Shaping a minibinder against an NmrA-like protein

A tryptophan, with its broad indole ring, stands out among the strands and loops of this binding site. It belongs to the target, an NmrA-like domain-containing protein from leotiomyceta.

Target sequence: MPSDKDRIFIALYARNGQPKMPGLEDKYHWAIIVGPKIIVPESEGRRFHAREKMTPVDETIKWIWGFEECTTTMDPTQMILARVLIGKIANTKRLESVLRSTPVRAAKPGWNCVEWVKEALQGLNEDGKALGTSVMDWESVRDAAMGYVASKIAQHRFDRKGTFDMLKVATWDLLEGKESIP

Starting minibinder, 63 residues: MKYSLDEIDKIQKAVAKVFEKVIKEGPNINSPAFKQLQKIYDKLNDFDAEEAKKELEKIGFKF

Predicted complex (target, then binder):
């Protein structure tokens, strides 16, 4: 029987604000998505990420980082730019434990959602048993995700000047080193 | 993605203008303006630019 294992992706979303990281990774919002092997319309997955919430404190507003795990659509109705397939899941409960235990380092200067994903991938790699076939090396994942979104921007995927199926999410398969959905 | 990056940027800049107005007037968590701002940010934080745009249009923004 072929494997029916769920898949783990990096997802990049449109983001407001000036990027501050040397590699400009925080030009986008980064999340981890767990979804089915076969994605069809109305498919659902789960999103794991750190994000800021606008929180009233005294007579001002503070942006407070928190971990969030939620159901999400696999359809492109969100501000999602691309997904990068980085692995097959061997043990879902183990995966969830690693992601849920990845700390939110809100007090660390310059820390953000990208840093959360980086540490989550390191945790999955050190765990060694949650994933089967996978690419967890940060530099490989970072370069693939940043390069892929940059290439899709250059191809006019996101400015109404290109010809793309906007009912699908642009997807790079890092395991096979090729685009699976343009 | 239904919207272009330029359209998403316009929505986000509109939110920034609402945010600046609320801050200038002194944030009050009970005010309708603060509650509206929080609702808009909640939609953007859920990556729902269409719903954020709808909330902005209710207060007079055009896109």
């Amino acid at each position: 029987m072929p494997s029916d294992k769920d898949r783990i992706f990096i997802a990049l979303y449109a983001r407001n604000g000036q990027p501050k990281m040397p590699g400009l990774e925080d030009k986008y919002h980064w999340a981890i998505i767990v979804g089915p092997k076969i994605i069809v319309p109305e498919s659902e997955g789960r999103r794991f990420h750190a994000r800021e919430k606008m929180t009233p404190v005294d007579e001002t507003i503070k942006w407070i980082w928190g971990f969030e795990e939620c159901t999400t659509t696999m359809d492109p109705t969100q501000m999602i730019l691309a997904r990068v397939l980085i692995g097959k899941i061997a043990n879902t409960k183990r995966l969830e434990s690693v992601l849920r235990s990845t700390p939110v380092r809100a007090a660390k200067p310059g820390w953000n959602c990208v840093e959360w994903v980086k540490e989550a991938l390191q945790g999955l790699n050190e765990d060694g048993k949650a994933l089967g076939t996978s690419v967890m090396d940060w530099e490989s994942v970072r370069d693939a995700a940043m390069g892929y979104v940059a290439s899709k921007i250059a191809q006019h995927r996101f400015d109404r000047k290109g010809t793309f199926d906007m009912l699908k999410v642009a997807t790079w398969d890092l395991l096979e080193g090729k685009e699976s959905i343009p | 993605m239904k919207y272009s990056l330029d359209e998403i940027d316009k929505i986000q800049k509109a939110v920034a203008k609402v945010f600046e107005k609320v801050i200038k007037e002194g944030p009050n968590i009970n005010s309708p303006a603060f509650k509206q701002l929080q609702k808009i940010y909640d939609k953007l934080n859920d990556f729902d630019a269409e719903e954020a745009k709808k909330e902005l249009e209710k207060i007079g923004f055009k896109f």

Every structure and every change in binding here is computed, and none is confirmed by measurement. Each mutant is made from, and compared with, the incumbent, the best design so far. Residues belong to the binder unless marked as the target's.

Problem. Phe47Gly removes a loop ring that rests against target Tyr13, His29, Arg47, His49 and Met79. Is the mutant predicted to bind less or more avidly?

Solution. Less avidly, so the incumbent stays. Gly47 makes a backbone hydrogen bond with target Gln78, which in this setting apparently cannot repay the lost packing.

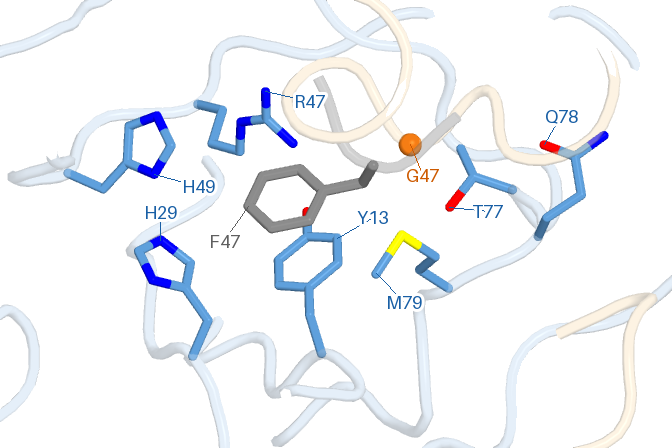
Phe47Gly near target Tyr13, His29, His49 and Met79, with the old side chain gray, the new one orange and target residues blue. Each close-up shows one of several predicted models, with close polar atoms joined by dashes; the text counts only contacts that most of the models share.

Problem. Gln12Met and Phe19Tyr alter first-helix residues touching target Asn16 and Ile61, respectively. Does the mutant lose or gain predicted affinity?

Solution. It gains, becoming the incumbent. Both contacts persist, and Tyr19 adds packing and a hydrogen bond to target Trp63. The new hydroxyl plausibly helps, though neither mutation is tested alone.

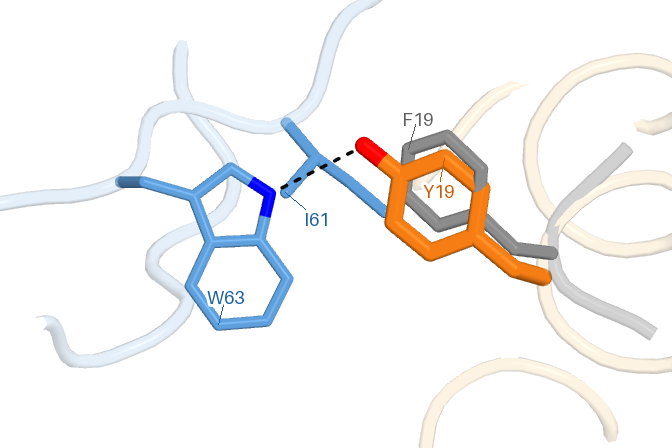
Phe19Tyr beside target Ile61 and Trp63.

Problem. Lys2 hydrogen-bonds through its backbone to target Arg160, Asp46 grazes target Arg47 and Arg51, and Ala49 meets target Met79. Is predicted binding lost with Lys2Glu, Asp46Val and Ala49Leu?

Solution. Yes, it declines, and all three are dropped. Glu2 adds target Met166 and Leu49 adds target Gln78, but Val46 has no lasting partner. Met1 leaves target Met79, Ile80 and Leu81, perhaps outweighing the additions.

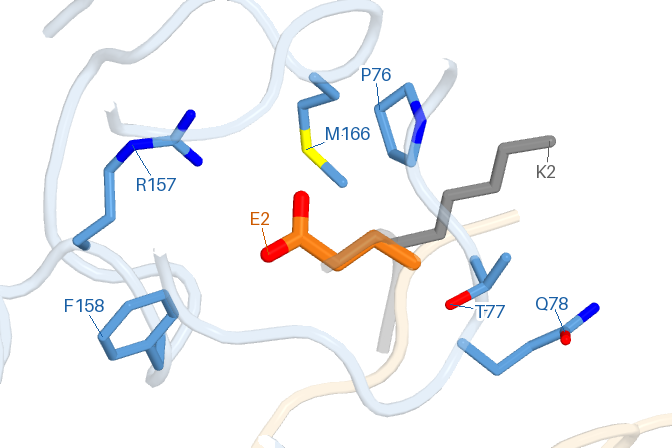
Lys2Glu near target Thr77, Phe158 and Met166.

Problem. Ser4His, Phe34Met and Ala49Gln replace residues touching target Asp159, target Met54 and Pro56, and target Met79, respectively. True or false: the mutant is predicted to bind less tightly.

Solution. True, by a wide margin, so it is discarded. Its placement on the target is too uncertain to reveal contacts or single out a cause.

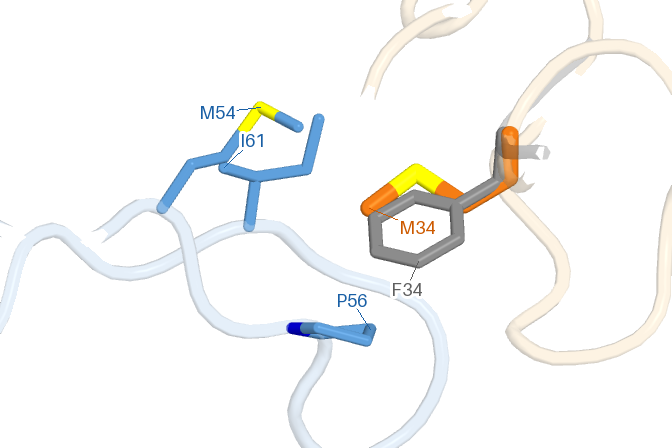
Phe34Met with target Met54, Pro56 and Ile61.

Problem. In the first helix, Leu5 lies against target Phe158, their backbones hydrogen-bonded, while Val22 brushes target Ile61. With Leu5Val and Val22Ile, is modelled binding less or more avid?

Solution. Far less avid, and the incumbent stays. Val5 keeps both interactions and adds target Asp159, while Ile22 makes no stable contact. These contacts do not explain so large a drop.

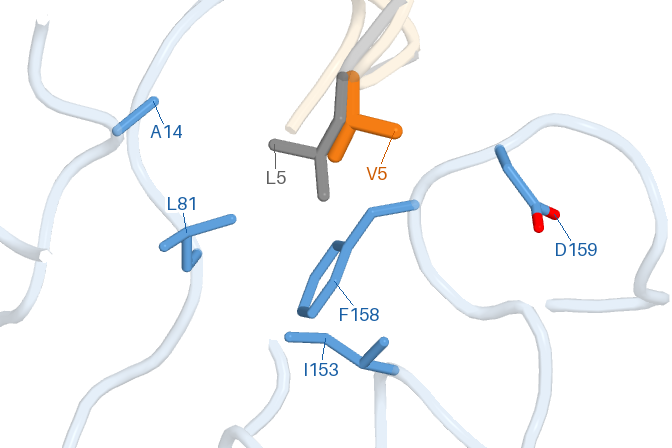
Leu5Val among target Leu81, Ile153, Phe158 and Asp159.

Problem. Phe34Gln replaces a second-helix ring lying on target Met54 and Pro56. Is affinity expected to fall or rise?

Solution. It falls, so Phe34 stays. Gln34 only skims those residues and target Ile61, probably because a polar amide suits this greasy patch poorly.

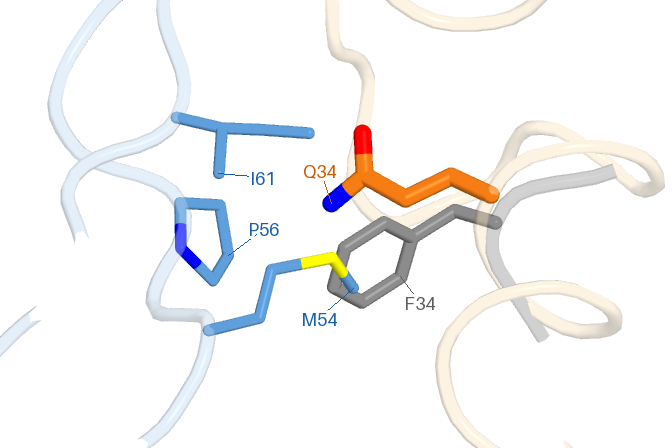
Phe34Gln beside target Met54, Pro56 and Ile61.

Problem. Is computed binding lost when Phe34Pro replaces that same ring over target Met54 and Pro56?

Solution. Yes, it declines, and the mutant is set aside. Pro34 hardly reaches either partner, although Gln38 picks up target Pro56. Proline likely covers too little surface and may strain the helix.

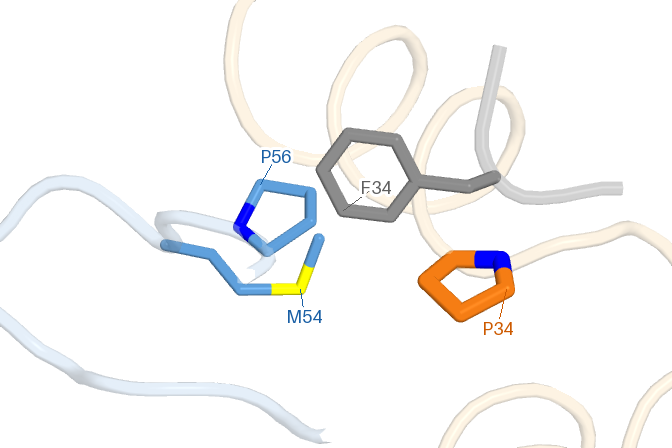
Phe34Pro with target Met54 and Pro56.

Problem. Lys2Leu changes the loop residue whose backbone bonds to target Arg160. True or false: predicted binding loosens.

Solution. False; it tightens, making this the incumbent. Leu2 keeps that bond, nestles against target Pro76, Thr77 and Gln78, and forms a backbone hydrogen bond with the threonine. A nonpolar side chain seems to settle here more readily than lysine.

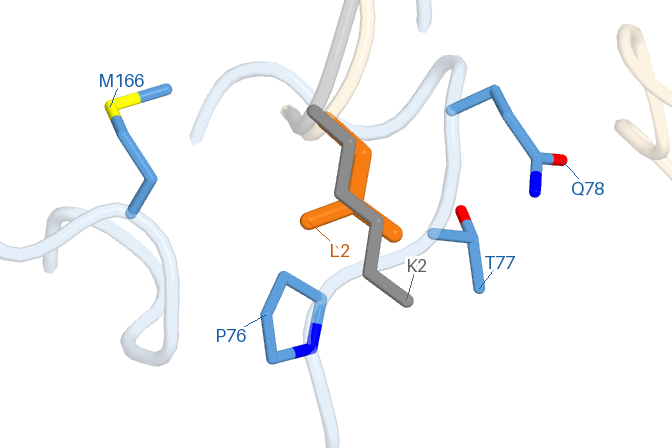
Lys2Leu near target Pro76, Thr77, Gln78 and Met166.

Problem. Leu2 holds the contacts just described, Asp9 has no regular partner, and Ile29 touches target Pro56. Do Leu2Phe, Asp9Tyr and Ile29Val make predicted binding less or more avid?

Solution. More avid, and all three carry forward. Phe2 shifts onto target Phe158, Arg160 and Met166, Tyr9 grazes target Arg15, and Val29 retains target Pro56. Leu5 and Met12 gain contacts as Met1 loses some. Aromatic packing may contribute, but the credit cannot be divided.

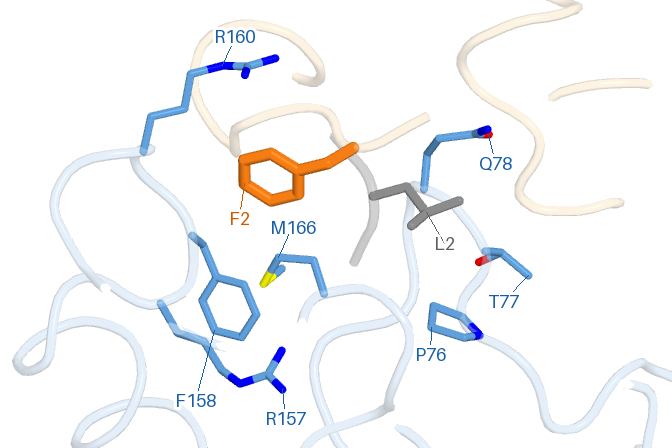
Leu2Phe near target Phe158, Arg160 and Met166.

Problem. Phe2Lys removes that ring from target Phe158, Arg160 and Met166, while Tyr41Val shrinks a second-helix residue on target Met54 and Trp63. Does the mutant lose or gain modelled affinity?

Solution. It loses and is dropped. Lys2 keeps only the backbone bond to target Arg160, while Val41 retains both partners. Losing either ring could be responsible.

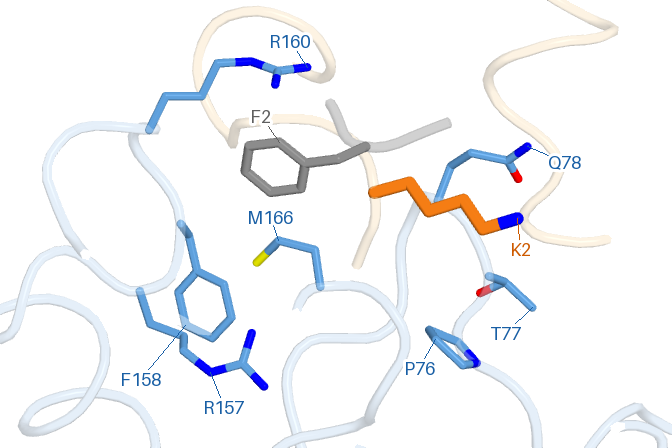
Phe2Lys with target Phe158, Arg160 and Met166.

Problem. Phe2 occupies the same patch, Ile8 touches target Met79, and Met12 lies along target Ala14, Arg15 and Asn16. Is predicted binding lost with Phe2Lys, Ile8Val and Met12Leu?

Solution. Yes, it declines, leaving the incumbent in place. Lys2 again offers only its backbone bond, Val8 makes glancing contacts, and Leu12 trades target Ala14 for target Met79. Thinner nonpolar packing is a plausible cause.

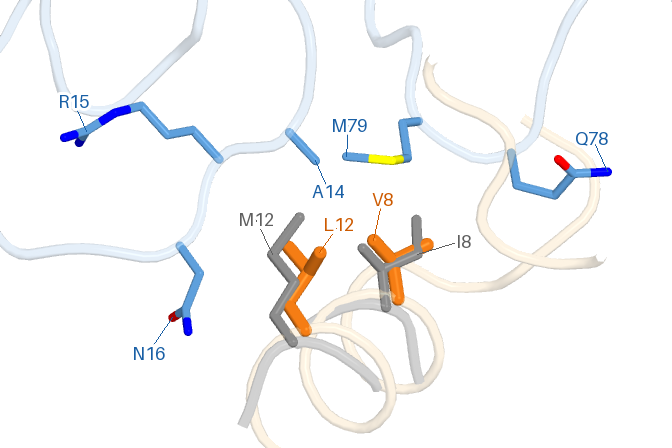
Met12Leu and Ile8Val near target Ala14, Arg15, Asn16 and Met79.

Problem. Pro27Ala trims a loop residue touching target Glu59, Thr60 and Ile61, and Gln38Phe replaces a helical neighbor of target Met54. True or false: the mutant is expected to bind less tightly.

Solution. False; predicted binding is roughly equal, and the incumbent stays. Ala27 loses steady contact, while Phe38 spans target Met54 and Pro56, and Val29 reaches target Glu59 and Thr60. Gains and losses may cancel.

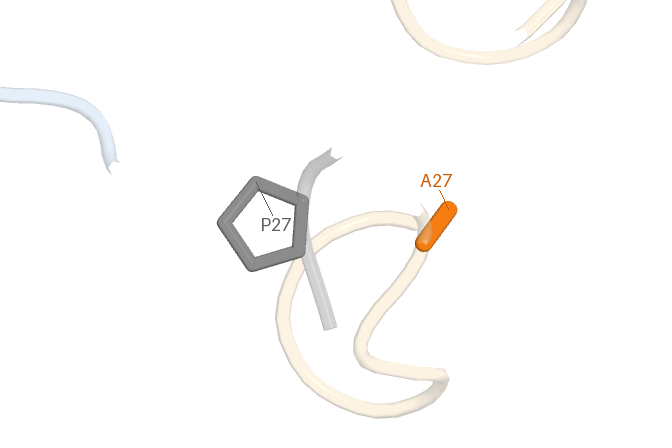
Pro27Ala, with the old binder laid onto the new pose and no target residue near enough to draw.

Problem. Met12 and Pro27 keep the partners given above, while Tyr19 touches target Met54, Ile61 and Trp63, hydrogen-bonding to the last. With Met12Gln, Tyr19Phe and Pro27Ala, is computed binding less or more avid?

Solution. Less avid, so none is kept. Gln12 hydrogen-bonds to the backbone of target Ala14 and Asn16 but packs less widely, Phe19 lacks the bond to target Trp63, and Ala27 touches only target Ile61. Any of these losses might matter.

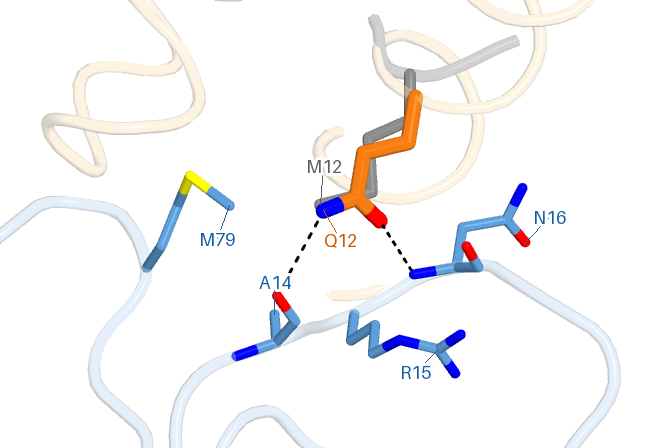
Met12Gln beside target Ala14, Arg15, Asn16 and Met79.

Problem. Phe2 sits on target Phe158, Arg160 and Met166, Leu37 on target Met54, and Phe47 in its original pocket around target His29. Do Phe2Leu, Leu37Phe and Phe47Tyr lower or raise predicted affinity?

Solution. They lower it sharply and are discarded. Leu2 packs only against target Met166, though Phe37 adds target Trp63 and Tyr47 hydrogen-bonds to target His29. Leu5 and Ile8 lose nonpolar partners, so the bulkier side chains may unseat the first helix.

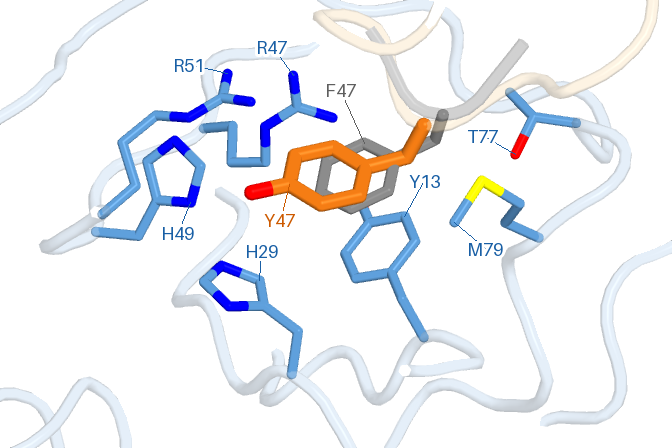
Phe47Tyr among target Tyr13, His29, His49 and Met79.

Problem. Ala16, in the first helix, has no stable contact, Pro27 touches target Glu59, Thr60 and Ile61, and Phe47 fills its pocket, with a backbone bond to target Thr77. Is modelled binding lost with Ala16Glu, Pro27Val and Phe47Gly?

Solution. No, it is gained, and this becomes the incumbent. Glu16 hydrogen-bonds to target Asn16, Val27 touches target Thr60 and Ile61, and Gly47 pairs backbones with target Gln78. Asp42 gains a salt bridge to target Arg51. Since Phe47Gly alone sets the starting design back, its companions or the intervening mutations probably compensate.

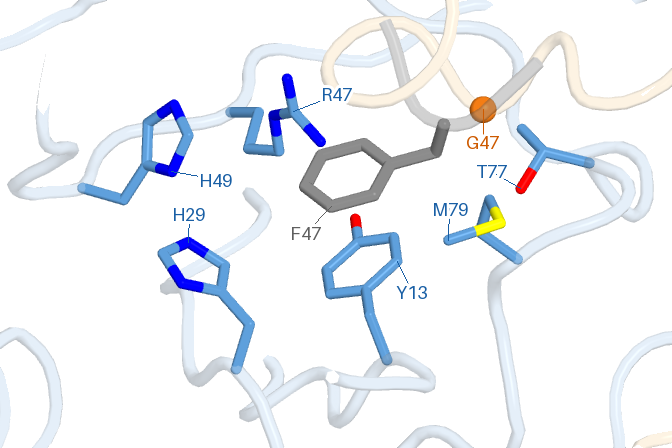
Phe47Gly near target Tyr13, His29, Thr77 and Met79.

Problem. Tyr41Trp enlarges the ring resting on target Met54 and Trp63. True or false: the mutant is predicted to bind less tightly.

Solution. True, so Tyr41 stays. Trp41 keeps both partners, but Ile8 leaves target Gln78 and Asn45 loses a hydrogen bond to target Glu68. The extra bulk may nudge the binder out of position.

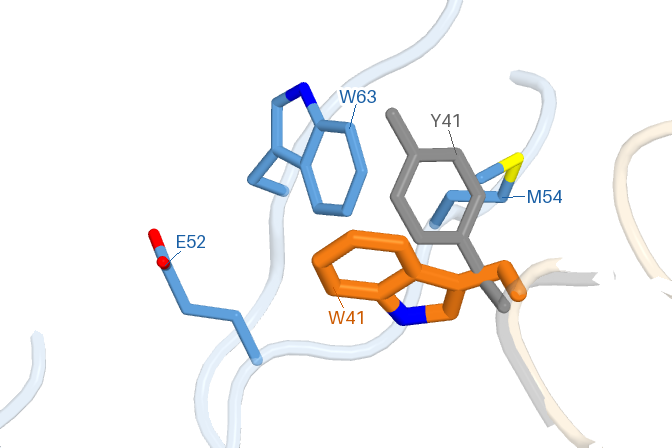
Tyr41Trp beside target Glu52, Met54 and Trp63.

The best design overall carries Lys2Phe, Asp9Tyr, Gln12Met, Ala16Glu, Phe19Tyr, Pro27Val, Ile29Val and Phe47Gly. It is predicted to bind far better than the starting design, through a confidently modelled interface.

Final sequence: MFYSLDEIYKIMKAVEKVYEKVIKEGVNVNSPAFKQLQKIYDKLNDGDAEEAKKELEKIGFKF

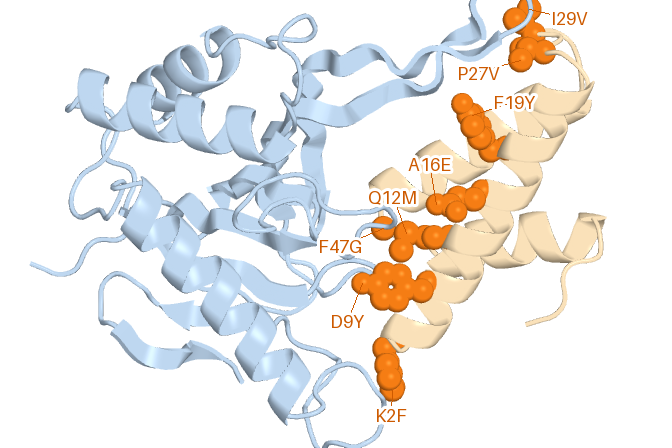
The whole final complex, with the target pale blue, the binder pale orange and side chains that differ from the start as orange spheres.

The predictions favor nonpolar cover for the target's loops: Phe2 on target Arg160 and Met166, Leu5 on target Phe158, and Ile8 and Met12 on target Met79. Over target Met54, Pro56, Ile61 and Trp63, they favor the rings of Tyr19, Phe34 and Tyr41. Polar links complete the modelled interface, joining Glu7, Glu16 and Asp42 to target Arg160, Asn16 and Arg51, respectively. Several of these choices rest only on grouped mutations or modelled contacts, and the value of glycine at position 47 appears to depend on context.

The predictions disfavor glutamine or proline at binder position 34, tryptophan at 41, lysine at 2, and Leu5Val paired with Val22Ile.